User: The target is L-2,4-diaminobutyric acid acetyltransferase from Bacteria, and the binder is a 73-residue minibinder.
Target sequence: MYITYRKPTPADGQAVYQLIQRCPPLDQNSLYCNLLQCRDFSDTSIIAQTEDGTIAGFISGYIPQSRPDTLFIWQVALSSEFRGQGIANTMLTELFRRDARLTHMETTISPSNQASRKLFTRFFKEHFTSVETKTLFKQGIHFNNDHEDEVLYLAGPAIRLDQQSA
Starting design: MSEEEEVFELADEIEKLAREIDPEVAEHYSGPLRRLKKAFRDTDSPRLRRKLFRAYASWAESLLAFVLRELAR

In silico complex, binder last:
């Protein structure tokens, strides 16, 4: 099956929202959030699409304003029908390569999310020289006493692969 | 009021100061701050709200740094 990897547009927002609905146990973003990601964050997000127009996968991200060399990944969604084909790995690779200034990738993963841990651990080991982790407590601005640890993963610098020609 | 909402109010005041200093810088931040705040309020998942707030804070902290540098001149 042939898969096209491309930037989202606002026209993709509804289909992305519906994809995520079909991906339990992923947390559901609002439609507004998906529209925002497809419009304002299109340069840092990616769609995997089949020849018949089906949205197989979606990754959303952004580049922190204070760290222009870092791509933060919000969420990786992949339809169950398309798992096991390397599509998530390709989406991450193509997304990261889009901007030559990027040297680091960052994401937060809940310890219970084994699928994300496996994906990112393998991806980071393959593409980056090191990975740092930091357990985030409920510190920021007023998380209540019920806290779920989130682990921040920061991978980098990227392992440089020479392009054949300049 | 939640701590996130208190940060939203503080960021509104920081934006006002930035606009007095350099309206073009303030305008660059105005869209992202407003739209990320709305996305945060529209999302029910605590995990996703934290991720959206982290992005918001990145923009807000960058704008604050700009304001502080300008006020130190």
The structures and the effects on binding discussed here all come from computer prediction; no assay has measured any of them. Take Glu4Leu/Arg35Glu first. What do the two original residues do, and how does the variant fare?

Reply: Glu4, in the binder's helix 1, only grazes the target's Ile141. Arg35, in helix 2, does more: it lies against the target's Leu36 and Asp40 and forms a salt bridge with Asp40, despite the target's Arg39 being close by. Predicted affinity decreases by a large margin, and the model no longer places the binder reliably, so there are no new contacts to read. A likely contributor is charge, since Glu35 would set a negative group near Asp40 in place of a positive one. The changes came together, so neither can be blamed alone. The starting design remains the best design so far.

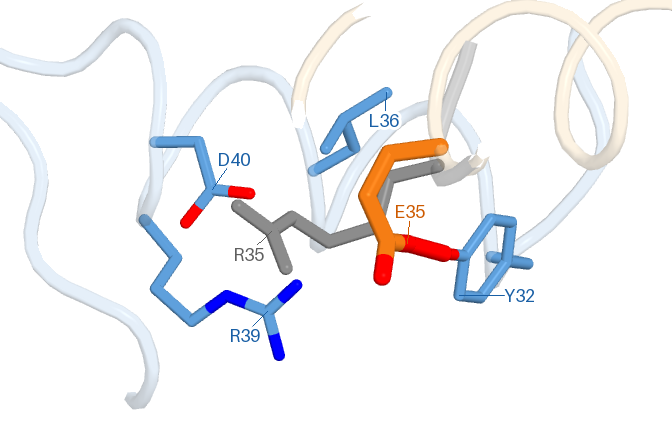
Arg35Glu in close-up, with the old side chain gray, the new one orange, and the target's Tyr32, Leu36, Arg39 and Asp40 blue. Throughout, dashed lines are the polar contacts of just the one model drawn; the discussion ignores those that don't recur across predictions.

User: What about Ser30Ala, also in helix 2 of the binder?

Reply: The binder's Ser30 has no steady contact with the target. The change is predicted to be harmless, with binding about the same. Ala30 touches nothing on the target either, which probably explains why losing a hydroxyl matters so little. The starting design stays in place.

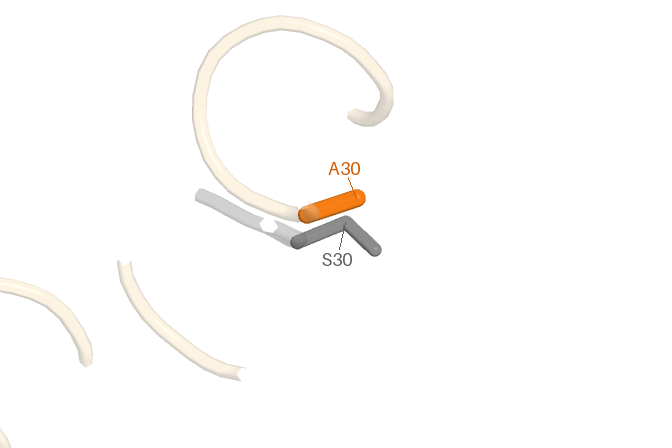
Ser30Ala in close-up, with no target residue near enough to be drawn.

User: Now Lys38Arg. What is Lys38 touching?

Reply: Lys38 sits in helix 2 and rests against the target's Tyr32. Swapping it for arginine brings no real shift in predicted binding. Arg38 keeps the same contact with Tyr32, and it also keeps the positive charge, so the two side chains seem interchangeable here. The variant isn't carried forward.

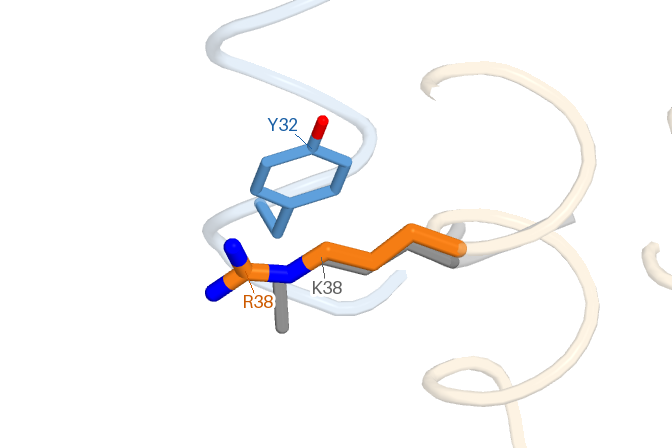
Lys38Arg in close-up, beside the target's Tyr32.

User: Next is Glu3Asp, near the start of helix 1.

Reply: Glu3 makes no steady contact with the target. The variant is predicted to bind about as well as the starting design, which therefore stays. Asp3 makes no contact of its own. Elsewhere, the binder's Pro46 now meets the target's His147, and the backbone of Ala55 hydrogen-bonds to Tyr62, but neither goes with a predicted gain. The change keeps the negative charge at a position that does not engage the target, so a flat result is unsurprising.

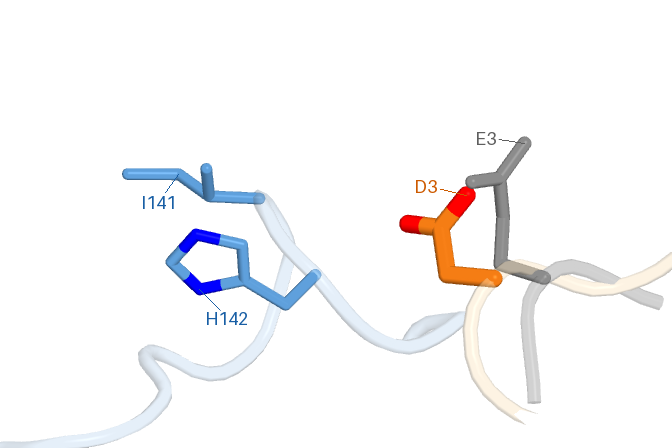
Glu3Asp in close-up, with the target's Ile141 and His142.

User: Then Asp44Lys/Leu48Gln. Where are these residues?

Reply: Asp44 is in the loop between helices 2 and 3 and has no steady contact with the target. Leu48, early in helix 3, lies over the target's Asp27, Gln28 and Asn29. Together the changes are predicted to improve binding, and this variant becomes the best design so far, so Lys44 and Gln48 are carried forward.

Gln48 still covers Asp27 and Asn29 and adds a hydrogen bond to Asn29, while Lys44 touches nothing steadily. Some contacts with the target's Trp74 are lost, from the binder's Leu36 and from the backbone of Lys51. A polar side chain plausibly suits this polar patch better than leucine does, though the pair was not separated.

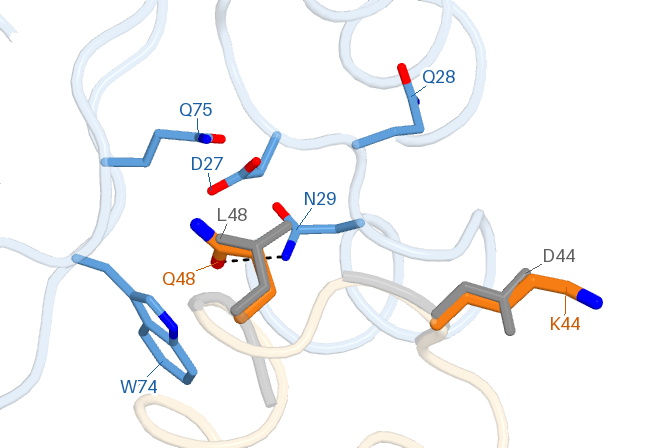
Leu48Gln and Asp44Lys in close-up, with the target's Asp27, Gln28, Asn29, Trp74 and Gln75.

User: On that background, what does Glu3Lys/Glu4Gln do?

Reply: Neither glutamate in helix 1 has a steady contact with the target. Predicted affinity holds about level. Lys3 now reaches the target's Phe143, Gln4 stays free, and the binder's Arg47 picks up a hydrogen bond to Ser110. Those additions bring no visible benefit, and the contacts do not say why. The Lys44/Gln48 design remains the reference.

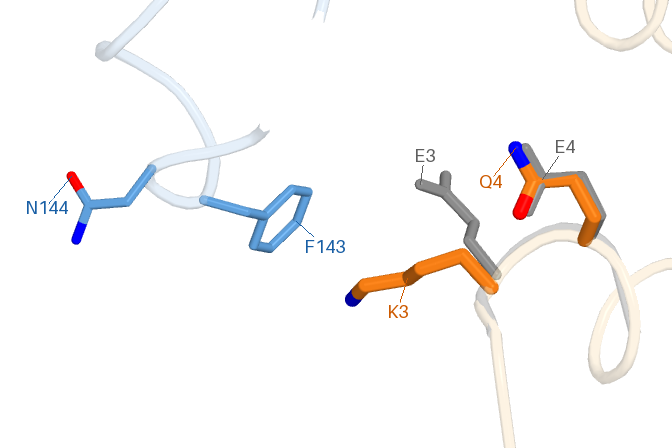
Glu3Lys and Glu4Gln in close-up, near the target's Phe143 and Asn144.

User: Consider Ala39Pro, in the middle of helix 2.

Reply: Ala39 sits against the target's Tyr32 and Cys33. Putting proline there is predicted to impair binding, so the change is dropped. Pro39 still touches both residues, but the binder's Leu52 loses its contact with Cys33. Proline fits poorly inside a helix, so a disturbed helix 2 is a reasonable guess at the cause.

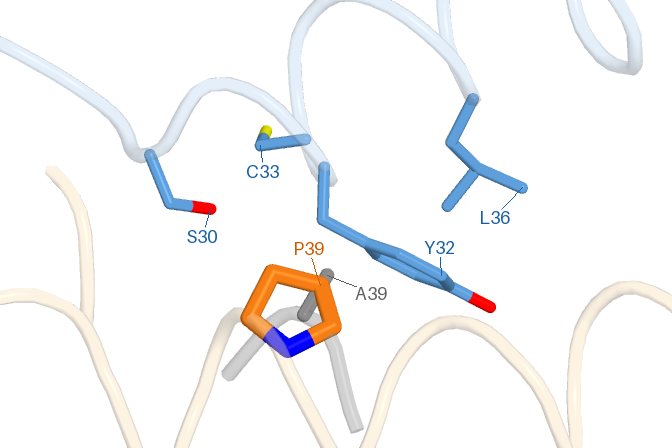
Ala39Pro in close-up, with the target's Ser30, Tyr32, Cys33 and Leu36.

User: And Lys38Arg/Arg50Ser?

Reply: Lys38 again rests on the target's Tyr32. Arg50, in helix 3, lies against Phe137 and forms a salt bridge with Glu150. For all that, the pair is predicted to be harmless, with no clear gain or loss. Arg38 keeps the Tyr32 contact, whereas Ser50 touches nothing steadily. The binder's Arg47 gains a hydrogen bond to Ser110, which may offset part of the loss. The salt bridge from position 50 looks dispensable in this pairing, and the best design so far is unchanged.

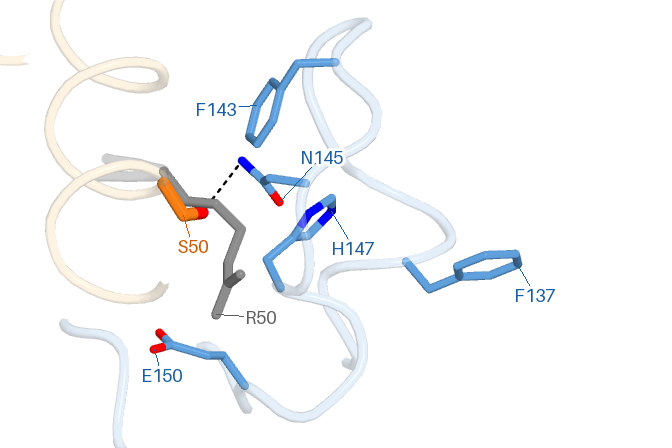
Arg50Ser in close-up, with the target's Phe137, Phe143, Asn145, His147 and Glu150.

User: Two more helix 3 arginines change in Arg47Tyr/Arg54Ser. What do they hold?

Reply: Arg47 contacts the target's Asp27 and Glu150 and forms salt bridges with Asp27 and Glu148. Arg54 lies against Phe72 and pairs with Glu106, though the target's Arg67 is close enough to repel it. Predicted affinity decreases, and both arginines stay.

Tyr47 keeps the contacts with Asp27 and Glu150 and gains hydrogen bonds to Thr108, while Ser54 merely brushes Tyr62. The likely cost is charge: the new residues cannot form salt bridges with the target's acidic groups. Which loss matters more is not resolved.

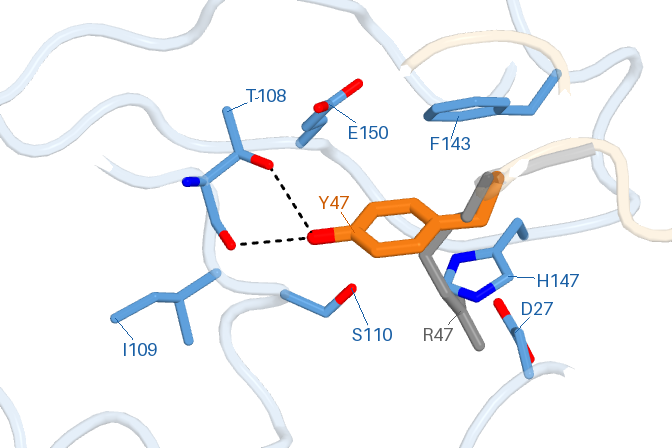
Arg47Tyr in close-up, with the target's Asp27, Thr108, Ile109, Ser110, Phe143, His147 and Glu150.

User: How about the triple change Ala39Arg/Ala55Ser/Ser62Asp?

Reply: Ala39 contacts the target's Tyr32 and Cys33 from helix 2. In helix 3, Ala55 sits against Tyr62 and Trp74, and Ser62 against Gln65. The three changes together are predicted to be strongly harmful, and the model loses confidence in where the binder sits, so no new contacts can be trusted. Arginine is far larger than alanine and may not fit at position 39, but the variant cannot show which change does the damage. None is kept.

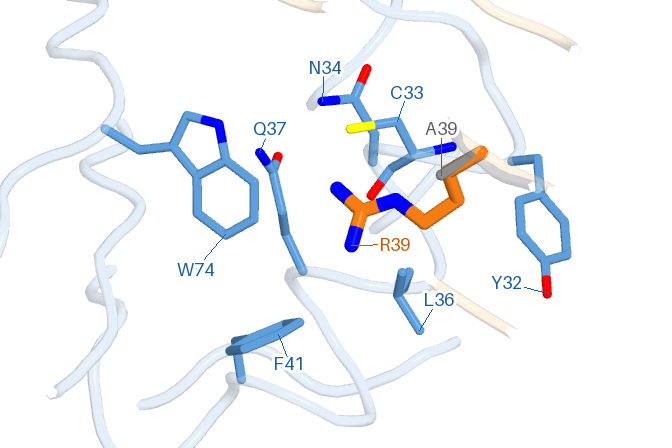
Ala39Arg in close-up, laid onto the earlier design's pose, with the target's Tyr32, Cys33, Asn34, Leu36, Gln37, Phe41 and Trp74.

User: What does Lys38Arg do by itself on the current background?

Reply: Lys38 has the same partner as before, the target's Tyr32. Again the predicted effect is neutral. Arg38 holds on to Tyr32, the binder's Arg47 gains a hydrogen bond to Ser110, and Ala55 loses its contact with Trp74. As before, one long, positively charged side chain seems to stand in for the other. Lys38 stays.

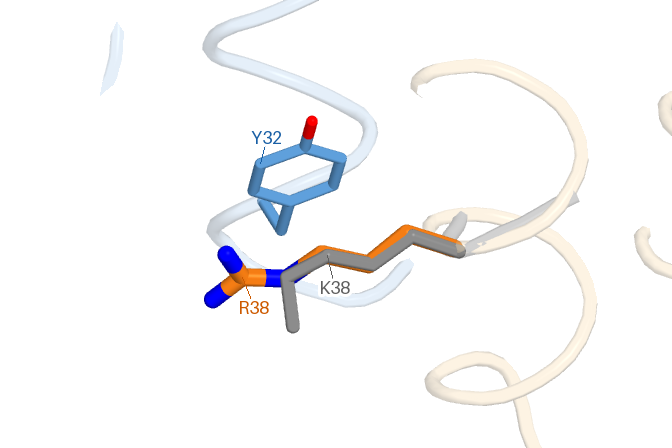
Lys38Arg on the newer background in close-up, with the target's Tyr32.

User: Tyr29Trp/Arg35Val returns to position 35. What is at stake?

Reply: Tyr29, in helix 2, only grazes the target's Gln65. Arg35 still contacts Leu36 and Asp40 and forms its salt bridge with Asp40. The variant is predicted to impair binding, and it is set aside. Trp29 touches Gln65 as lightly as tyrosine did, while Val35 keeps Leu36 but loses Asp40. New contacts appear elsewhere, from the binder's Arg47 to Ser110 and from Trp59 to Phe41 and Tyr62, without rescuing the result. The missing salt bridge is the likelier cause, with some doubt because Tyr29 changed too.

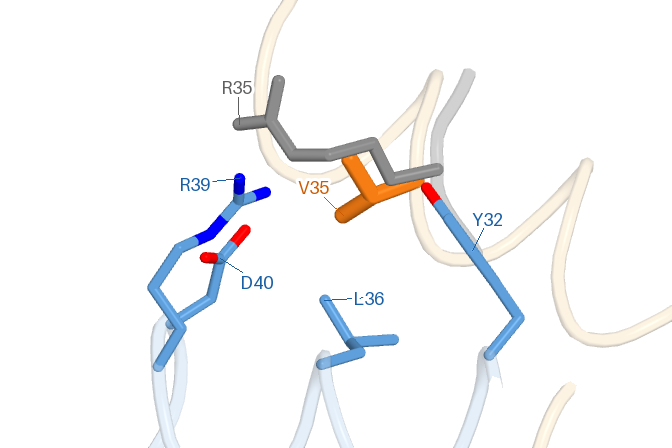
Arg35Val in close-up, with the target's Tyr32, Leu36, Arg39 and Asp40.

User: What does Lys51Val change in helix 3?

Reply: Lys51 lies against the target's Trp74, and its side chain hydrogen-bonds to the backbone of that residue. Predicted affinity decreases with valine, so lysine stays. Val51 touches Phe72 and Trp74 but cannot make the hydrogen bond, which probably accounts for the loss. The binder's Ala55 also loses Trp74, while Gln48 gains a hydrogen bond to Trp74 and Arg50 a contact with Glu150.

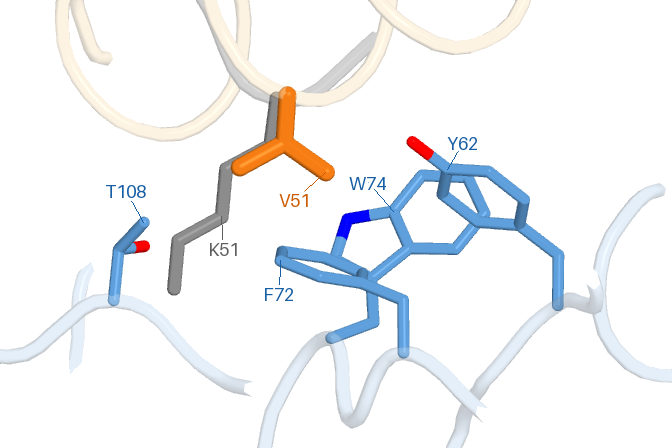
Lys51Val in close-up, with the target's Tyr62, Phe72, Trp74 and Thr108.

User: Next, Phe53Leu/Ala55Val/Ser62Gly, all in helix 3.

Reply: Phe53 has no steady contact with the target. Ala55 sits against Tyr62 and Trp74, and Ser62 against Gln65. The combination is predicted to improve binding, and it becomes the best design so far, with Leu53, Val55 and Gly62 all carried forward.

Val55 keeps both of its neighbors and adds Phe41. Leu53 remains clear of the target, and Gly62 hardly meets Gln65. Hydrogen bonds also appear from the binder's Tyr29 to Gln65 and from Gln48 to Trp74. Extra nonpolar surface at position 55 is a plausible source of the gain, but the three changes were not tested apart.

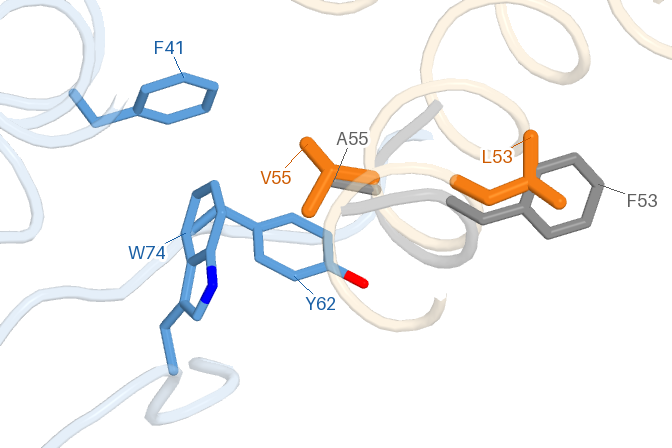
Ala55Val and Phe53Leu in close-up, with the target's Phe41, Tyr62 and Trp74.

User: With those in place, what of Trp59Tyr?

Reply: Trp59, in helix 3, contacts the target's Phe41, Tyr62 and Gln65. Tyrosine is predicted to be harmless there, neither better nor worse. Tyr59 keeps Phe41 and Gln65 and gives up Tyr62. It is still a large aromatic residue, which may be what the position needs. Trp59 is retained.

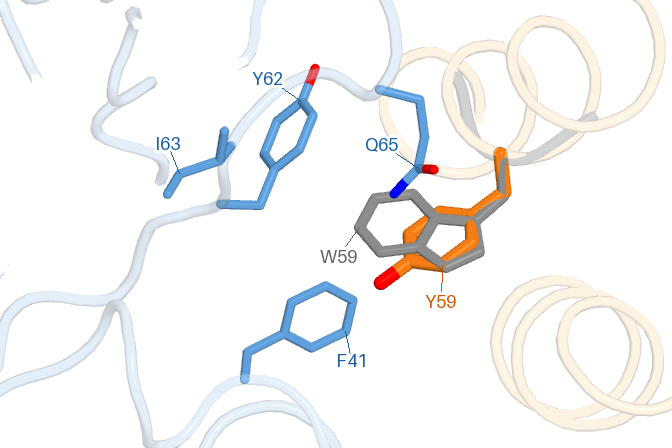
Trp59Tyr in close-up, with the target's Phe41, Tyr62, Ile63 and Gln65.

User: Arg35Tyr/Leu52Trp puts in two aromatics. What do they replace?

Reply: Arg35 contacts the target's Leu36 and forms the salt bridge with Asp40. Leu52, in helix 3, sits against Cys33 and Trp74. Overall, predicted binding stays about where it was. Tyr35 touches Leu36 and Asp40, and Trp52 spreads over Cys33, Leu36, Gln37, Phe41 and Trp74, with a hydrogen bond to Asn29.

The binder's Asp42 and Thr43 also gain hydrogen bonds, to Ser30 and Asn29. Against that, its Leu36, Ala39 and Arg54 lose contacts with Leu36, Cys33 and Phe72 respectively. Gains and losses may cancel, so the previous design stays.

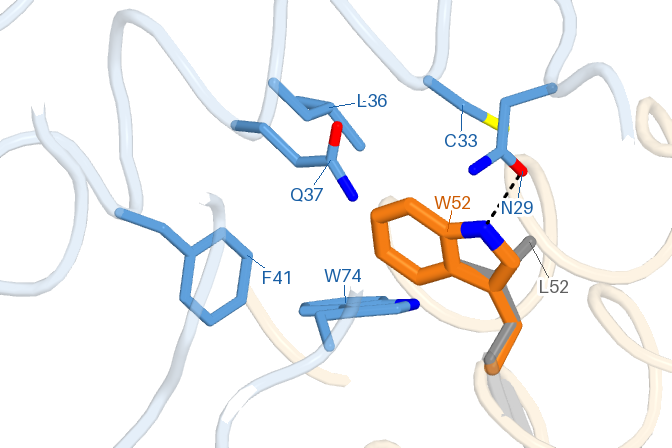
Leu52Trp in close-up, with the target's Asn29, Cys33, Leu36, Gln37, Phe41 and Trp74.

User: Now Asp42Thr/Glu61Pro. How involved are those residues?

Reply: Only lightly. Asp42, at the end of helix 2, grazes the target's Ser30 and Tyr32, and Glu61, in helix 3, grazes Ser66. Even so, the variant is predicted to be harmful, and by a wide margin. Thr42 gains a hydrogen bond to Ser30, Pro61 touches nothing, and the binder's Tyr29 loses its hydrogen bond to Gln65. These contacts do not explain so large a drop. Proline within helix 3 may disrupt the fold, but the pair was not split. Both changes are discarded.

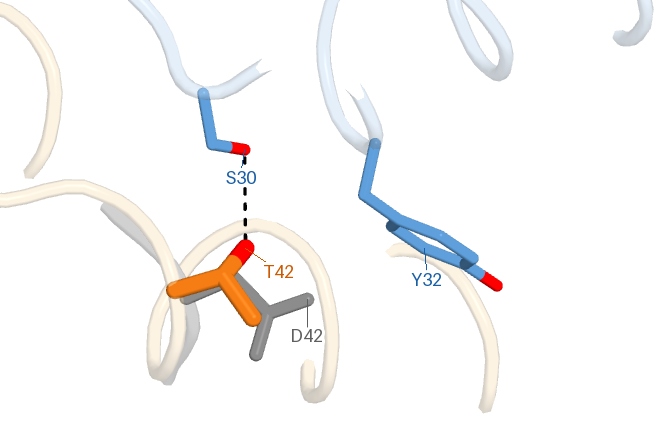
Asp42Thr in close-up, with the target's Ser30 and Tyr32.

User: And Pro32Leu, near the start of helix 2?

Reply: Pro32 has no steady contact with the target. With leucine there, predicted affinity increases, and since this is a single change, the gain belongs to it. Leu32 now rests against the target's Asp40 and Phe41, although the binder's Arg54 loses Phe72. New nonpolar contact with Phe41 is the likely reason. This is the best design so far, and Leu32 is carried forward.

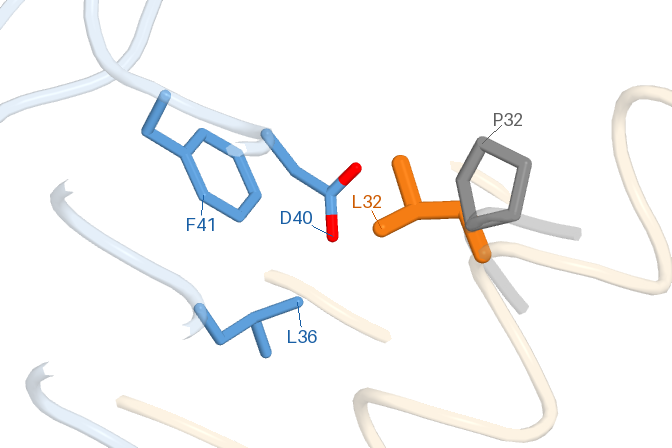
Pro32Leu in close-up, with the target's Leu36, Asp40 and Phe41.

User: What happens with Lys38Arg/Ser45Gly on top of that?

Reply: Lys38 rests on the target's Tyr32, and Ser45, in the loop before helix 3, sits against Asp27. The pair is predicted to make no real difference. Arg38 keeps Tyr32, and Gly45 only skims Asp27 and Gln28. The binder's Thr43 gains contact with Asn29 and hydrogen bonds to Ser30, which may compensate for the smaller side chain. Neither change is adopted.

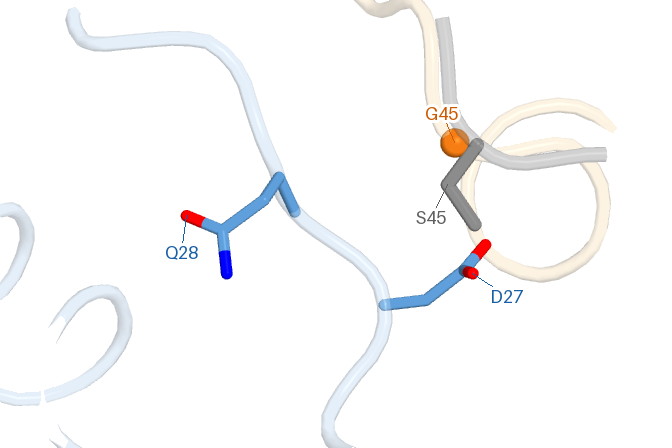
Ser45Gly in close-up, with the target's Asp27 and Gln28.

User: Which design is the overall best, then?

Reply: It is the Pro32Leu variant, which also carries Asp44Lys, Leu48Gln, Phe53Leu, Ala55Val and Ser62Gly. Its predicted improvement over the starting design is large, and the model is confident in its interface.
Final design: MSEEEEVFELADEIEKLAREIDPEVAEHYSGLLRRLKKAFRDTKSPRQRRKLLRVYASWAEGLLAFVLRELAR

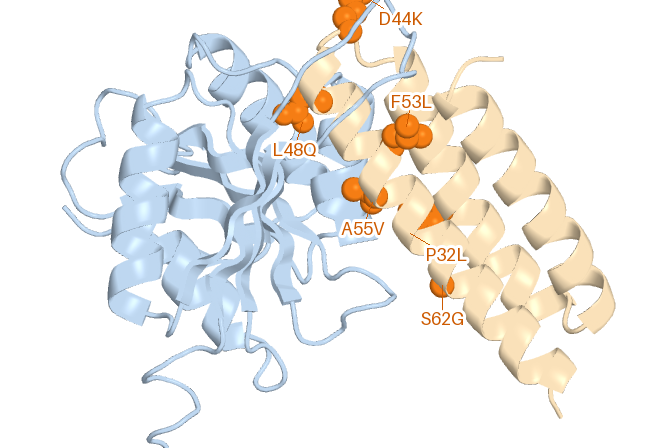
The whole final complex, with the target pale blue, the binder pale orange, and the side chains that differ from the start shown as orange spheres.

User: What does this target want from a binder?

Reply: The predictions favor helices 2 and 3 of the binder carrying the interface, with a different chemistry for each part of the surface. Near the target's Phe41, Tyr62 and Trp74, they favor nonpolar side chains: leucine at 32, most clearly, and probably valine at 55. Position 59 accepts either tryptophan or tyrosine.

Around Asp27 and Asn29, a polar residue such as Gln48 looks suitable, though its gain arrived together with Lys44. Lysine at 51 is worth keeping for its hydrogen bond to the backbone of Trp74, because valine touches the same residue and still does worse.

Positive charge appears useful opposite the target's acidic residues. Arg47 and Arg54 are best kept, although they were only tested together. Arg35 pairs with Asp40, and the variants with glutamate or valine there did worse, yet tyrosine was tolerated alongside Trp52. At position 38, lysine and arginine are equivalent, and Arg50 seems replaceable.

The main things to avoid are proline at 39, and probably at 61, along with a bulky charged residue at 39, where small alanine fits. The warnings about Pro61 and Arg39 come from combined changes, so they are weaker than the one about Pro39.